# Designing a minibinder for a Bursaphelenchus Nudix protein

Our target was a Nudix hydrolase domain-containing protein from Bursaphelenchus.

Target sequence: MGFATITSSAVIIPSTATPLESVPGSAQAMAAASASKANRRWKSKNGERVRDACGYRLRAAGICARRNSAGEWELLLVSAQRGPHGWVIPGGGIELGEQIHEAVLREVEEEAGVRCEILETLGEFKCDDRLHRTTLFLLNAVEALDEWEDGRSGRQRRWAELRHAFELVKPTQRIMLELSAQRM

Starting binder sequence: MSREEEEARRRVREAVEAKGEKVSEARLDFAMMVAEYFARDESDPEEKIRKLARFAAKVLKNFAGLDVEVEE

Structure prediction before any mutation:
Amino acid sequence: MGFATITSSAVIIPSTATPLESVPGSAQAMAAASASKANRRWKSKNGERVRDACGYRLRAAGICARRNSAGEWELLLVSAQRGPHGWVIPGGGIELGEQIHEAVLREVEEEAGVRCEILETLGEFKCDDRLHRTTLFLLNAVEALDEWEDGRSGRQRRWAELRHAFELVKPTQRIMLELSAQRM
Amino acid sequence: MSREEEEARRRVREAVEAKGEKVSEARLDFAMMVAEYFARDESDPEEKIRKLARFAAKVLKNFAGLDVEVEE
């Protein structure tokens, strides 16, 4: 009985939707203007988005999984920002000057109120539709906080049984697991 | 862990090793967890073992880039 070793169902969110507005030559960061900023790229309000040379936004996501007392897998999910109708795994874009492993720990604490340790880097999921590259981490939850940043704004967290987690996450978000296991 | 899960896990590890690769326990745990979801409704034990191994191998190939082949 040690800690649950991570093995978790990842739900990395591929978006089916629109890439960010690209300015001329999507590989070009020139429209980002203010020079010294950003890896070169499109910024939302104050230049926090980091992209690779092809315009893919760099993201990290964290799979915190555990076995419950019945021996079944549970996955840490947070409510989607548009309210209570959807659930996602915690994650988000890296910030300028931030390492990817720092980003995943920051995002999980901010979004789910859980402090974690990284057990393993699982790999990278690339979503061409949304121009995202997400590095997926397996995490071990060390401490769950009673109050946390996004929780103060109403965001909820949930340890969902695996089968419910796949159904709770929107189809575009579970596509990484489907690609990993390939449809029959 | 069920008997089917243990056997599928063994087959996947052996398939990875047969290609000269290694897989960490954490990655194998992740792959088996995903496989369990996709094989959850299979009731025949031998078919469940094959589905579990097949899905777990695909997960390892897609996420870890491992060259792994299991019986279809």

Every structure and binding outcome here was predicted from a computed model, not measured.

## Helix 2 and its neighbors

Round 1 made the substitution V34H in binder helix 2, and it was predicted to destabilize the complex. Valine had rested against target L177. The variant could not be placed reliably, but a larger, polar ring plausibly suited that greasy spot poorly. The starting design remained the parent sequence.

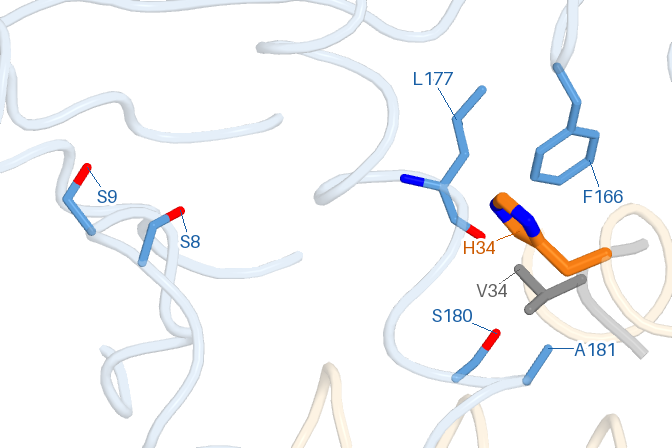
V34H near target F166 and L177, with the old side chain gray, the new one orange and target residues blue. Throughout, dashed lines are the polar contacts of just the one model drawn; the discussion ignores those that don't recur across predictions.

Round 2 combined E25A and Y37F in helix 2 with R40K in the following loop, and the prediction was a less stable complex. Binder Y37 had lain against target L162, R163 and F166, while R40 grazed target R163 and E25 had no steady partner. The new arrangement was uncertain, and no single substitution could be blamed.

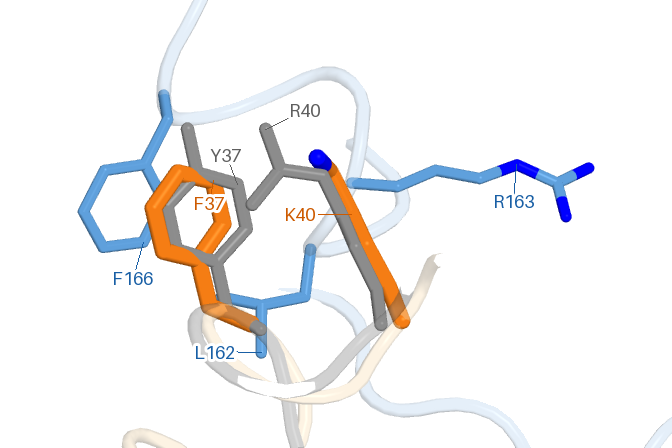
Y37F and R40K beside target L162, R163 and F166.

In round 3, Y37L alone left predicted stability about unchanged. Leucine might have replaced some of tyrosine's hydrophobic contact with target L162 and F166, although no dependable structure supported that idea. The parent sequence kept its tyrosine.

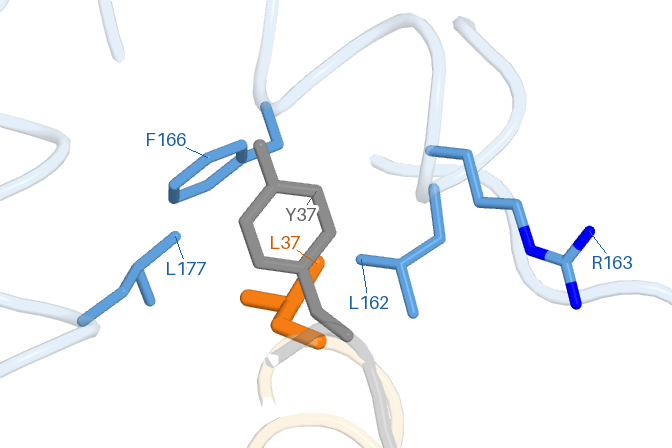
Y37L with target L162, R163, F166 and L177.

V59S, in helix 3, made little predicted difference in round 4. Valine had touched target S180 and A181 and shared a backbone hydrogen bond with S180. Serine lost the packing but still bonded to that backbone, suggesting that valine's bulk was dispensable. It was not carried forward.

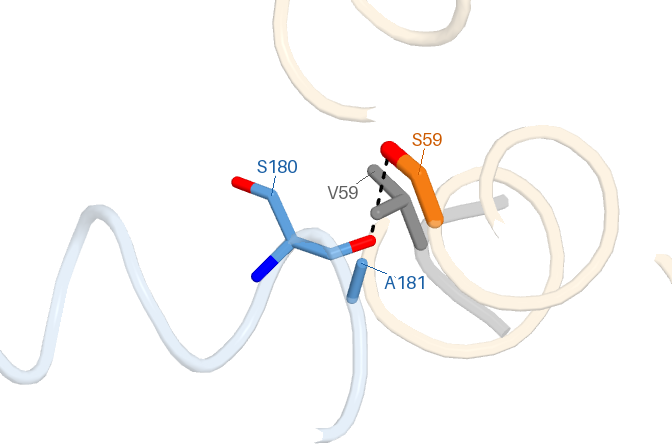
V59S next to target S180 and A181.

Round 5 joined Y37F to K51P and K58E in helix 3, a set predicted to destabilize the complex. Binder K51 had lacked a steady contact, and K58 had only brushed target S180, A181 and Q182. Proline may have disrupted the helix, but the variant's placement was unresolved, and Y37F had also appeared in round 2.

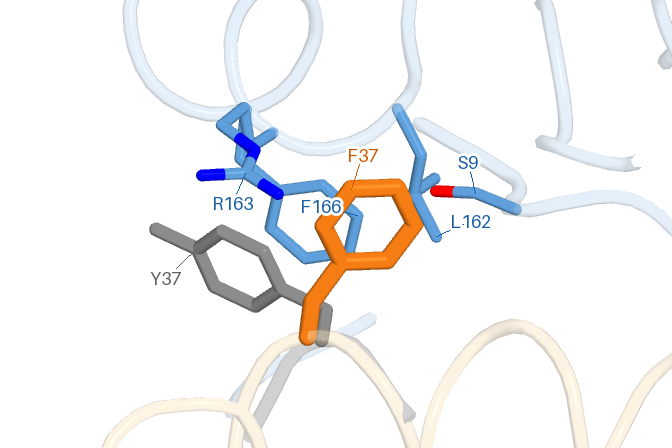
Y37F, overlaid on the parent's pose, near target L162, R163 and F166.

Round 6 tried F30Y in helix 2, with essentially no change in predicted stability. The ring kept its contacts with target I63 and L122 and reached L138. Elsewhere, binder A26 met target L119 and binder E36 hydrogen-bonded to target W73, while binder F38 lost target F166. The site apparently tolerated a hydroxyl, but the parent sequence stayed.

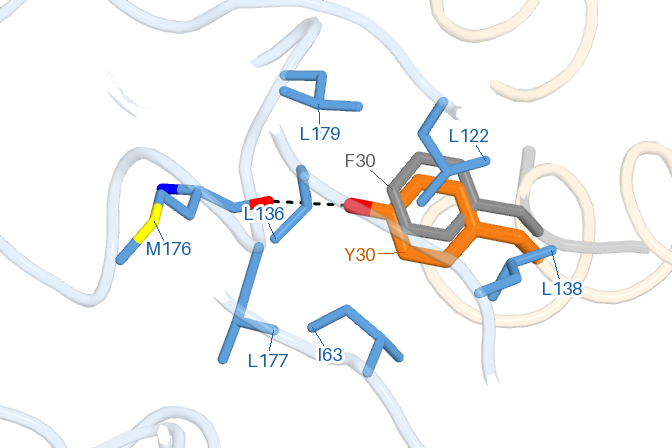
F30Y among target I63, L122, L136 and L138.

D29P was predicted to destabilize the complex in round 7. Aspartate had made no lasting target contact, and the variant gave no trustworthy structure. Proline lacks the backbone NH that helps hold a helix together, so distortion of helix 2 was a reasonable explanation.

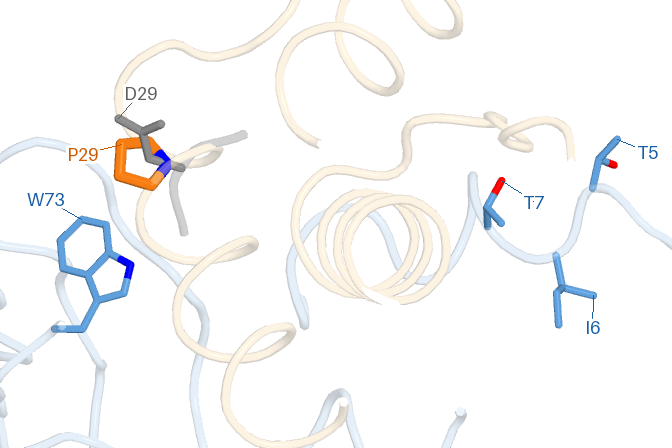
D29P with target T5, I6, T7 and W73.

Round 8 introduced R27N, D29E and K58W across helices 2 and 3, and predicted stability fell. Binder R27 had formed a salt bridge with target E120 and a hydrogen bond to the backbone of target T121. Short, neutral asparagine could not keep that salt bridge, although with several changes and no reliable geometry, the cause stayed open.

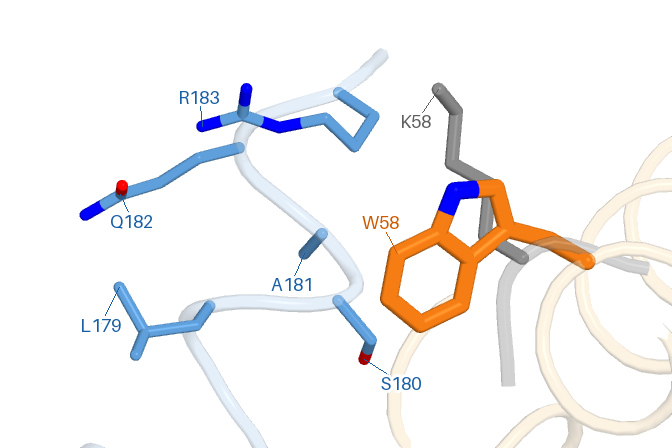
K58W alongside target L179 through R183.

For round 9, K51R in helix 3 was predicted to be roughly neutral and was not kept. It preserved the positive charge at a position with no regular target partner, though how this variant sat remained uncertain.

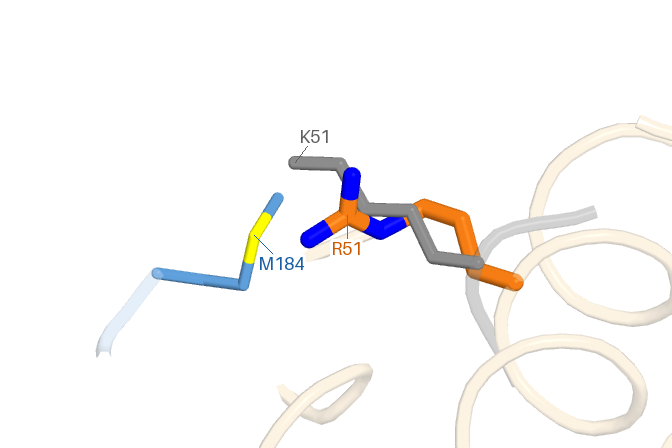
K51R shown with target M184.

Round 10 put E25N, F30M and E36I into helix 2, and together they were predicted to destabilize the complex. Binder E25 had made no steady contact, and E36 had skimmed target W73. Flexible methionine may have fitted target I63 and L122 less well than a flat ring, but no clear structure or separate test established that.

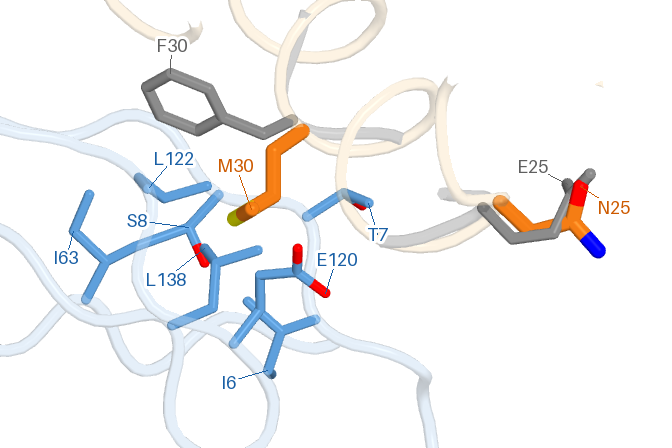
F30M and E25N, overlaid on the parent's pose, near target I63, E120 and L122.

## The target strand around E120

Round 11 made R27Y in helix 2, which was predicted to stabilize the complex. Arginine's salt bridge to target E120 and its bond to the T121 backbone disappeared. Tyrosine instead lay against target E120 and L122 and hydrogen-bonded to the L122 backbone, and the binder shifted.

A ring tipped with a hydroxyl can cover nonpolar surface while satisfying a strand's backbone, which apparently outweighed the lost charge pair. This variant became the parent sequence.

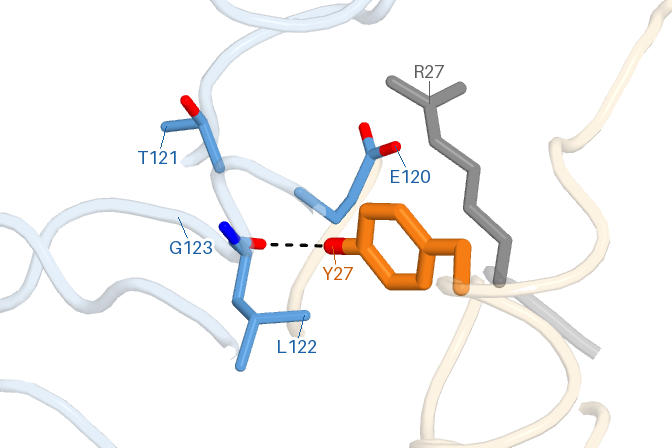
R27Y against target E120, T121, L122 and G123.

## The rim and the target helices

Round 12 combined E5I in helix 1 with R54N and K58M in helix 3, and predicted stability hardly moved. Binder position 5 lost its salt bridge to target R67, and position 54 still had no steady partner. Methionine traded lysine's contact with target M184 for S180 and R183. These effects may have been small or may have cancelled, and none was retained.

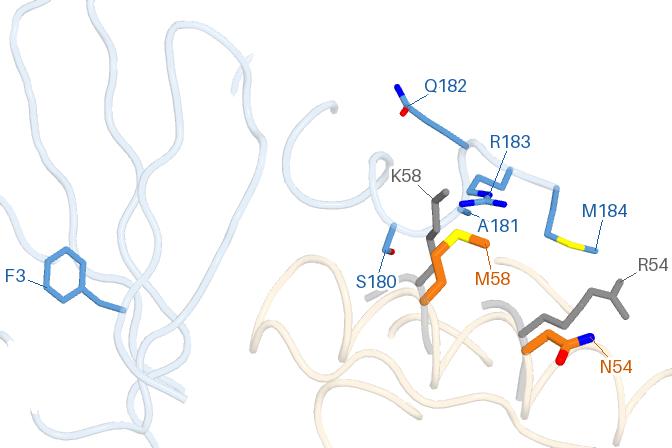
K58M and R54N near target S180 through M184.

In round 13, S24Y, Y37W and A56L were predicted to destabilize the complex severely. Binder S24, in a loop, had hydrogen-bonded to target E120, while A56 in helix 3 had no persistent target contact. Every replacement was bulkier, so crowding was plausible, within the binder or against target L162, R163 and F166. Without a credible structure, the cause could not be located.

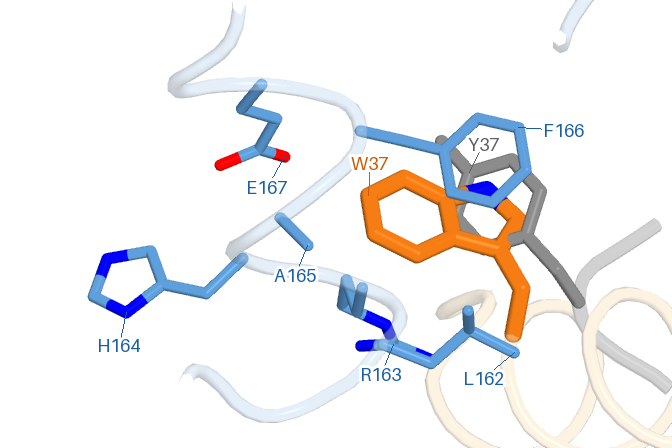
Y37W, overlaid on the parent's pose, beside target L162 through E167.

## The end of helix 3 and the flanks of helix 2

Round 14 made F63W in helix 3, and it was predicted to stabilize the complex greatly. In the parent sequence, phenylalanine had touched target F125 and S180. As the binder shifted, tryptophan settled against target I12, L122, G123, E124, L136, M176 and S180. It also hydrogen-bonded to target S180, and its backbone paired with that of target S15.

The effects spread to helix 2. Binder F30 gained target L136, M33 gained target A65 and F38 gained target L177, although Y37 lost target L162. The larger indole, which offers both a broad nonpolar face and a hydrogen bond donor, probably filled the space between the target's strands and helix more completely. W63 joined the parent sequence.

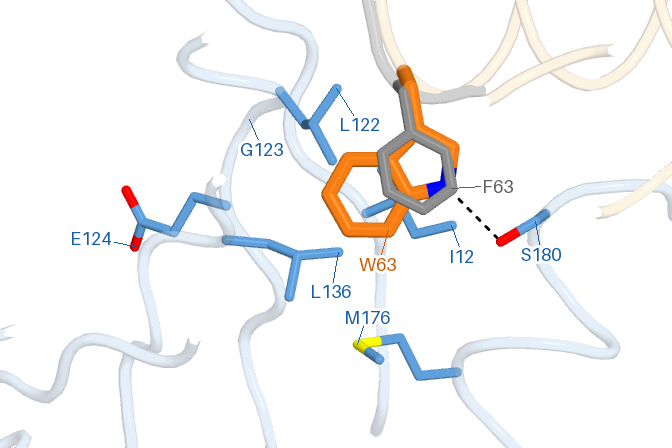
F63W among target I12, L122, L136, M176 and S180.

Round 15 brought E25D and E36L in helix 2 together with K58N in helix 3, and the prediction was a more stable complex. Binder position 25 still lacked a steady partner. Leucine kept glutamate's contact with target L162, arguably with better matched chemistry. Asparagine kept lysine's contact with target A181, bonded to its backbone and reached Q182, while binder K61 and N62 gained target M184. The credit could not be divided, and all three substitutions entered the parent sequence.

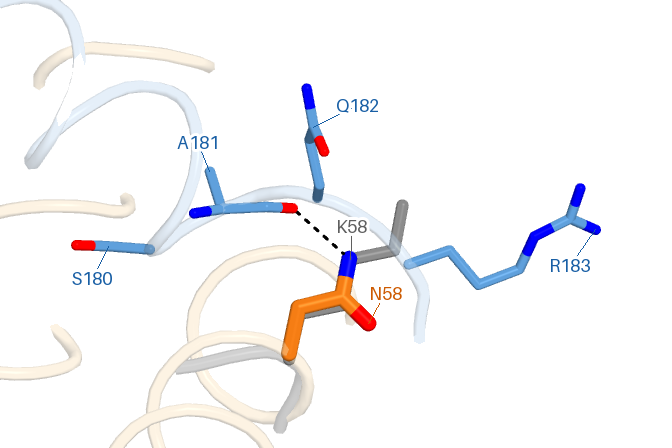
K58N beside target S180, A181, Q182 and R183.

A26T, L36E and R40K, in and just after helix 2, were predicted to destabilize the complex in round 16. Threonine kept alanine's contact with target L119 and added a hydrogen bond to target E120, while binder Y37 regained target L162. However, lysine lost the backbone hydrogen bond that R40 had made to target R163, glutamate returned a charge beside target L162, and binder F30 lost target L136. The losses seemingly outweighed the gains, and the parent sequence stood.

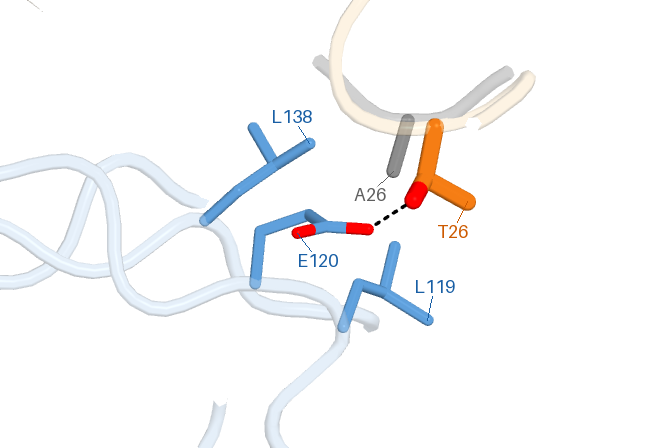
A26T with target L119, E120 and L138.

## The whole interface

The best design came from round 15. It carried E25D, R27Y, E36L, K58N and F63W, and was predicted to form a far more stable complex than the starting binder.

Final binder sequence: MSREEEEARRRVREAVEAKGEKVSDAYLDFAMMVALYFARDESDPEEKIRKLARFAANVLKNWAGLDVEVEE

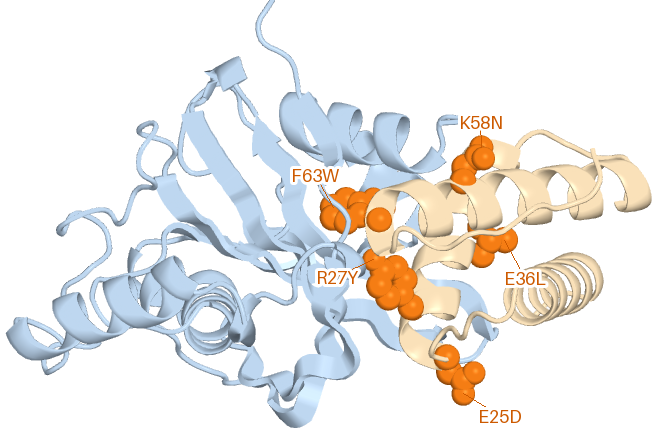
The final complex, with the target pale blue, the binder pale orange and side chains that differ from the start as orange spheres.

So what did this target want? The predictions most clearly favored aromatic side chains that could also hydrogen-bond: tryptophan at binder position 63, between target L122 and S180, and tyrosine at 27, along the target strand. Binder F30, M33, V34, Y37 and F38 supplied a largely hydrophobic face, with tyrosine tolerated at 30 and, less certainly, leucine at 37. Leucine at 36, asparagine at 58 and arginine at 40 were favored too, though only on evidence from combined substitutions.

The predictions argued against proline within the helices, histidine at 34, and enlarging positions 24, 37 and 56 together.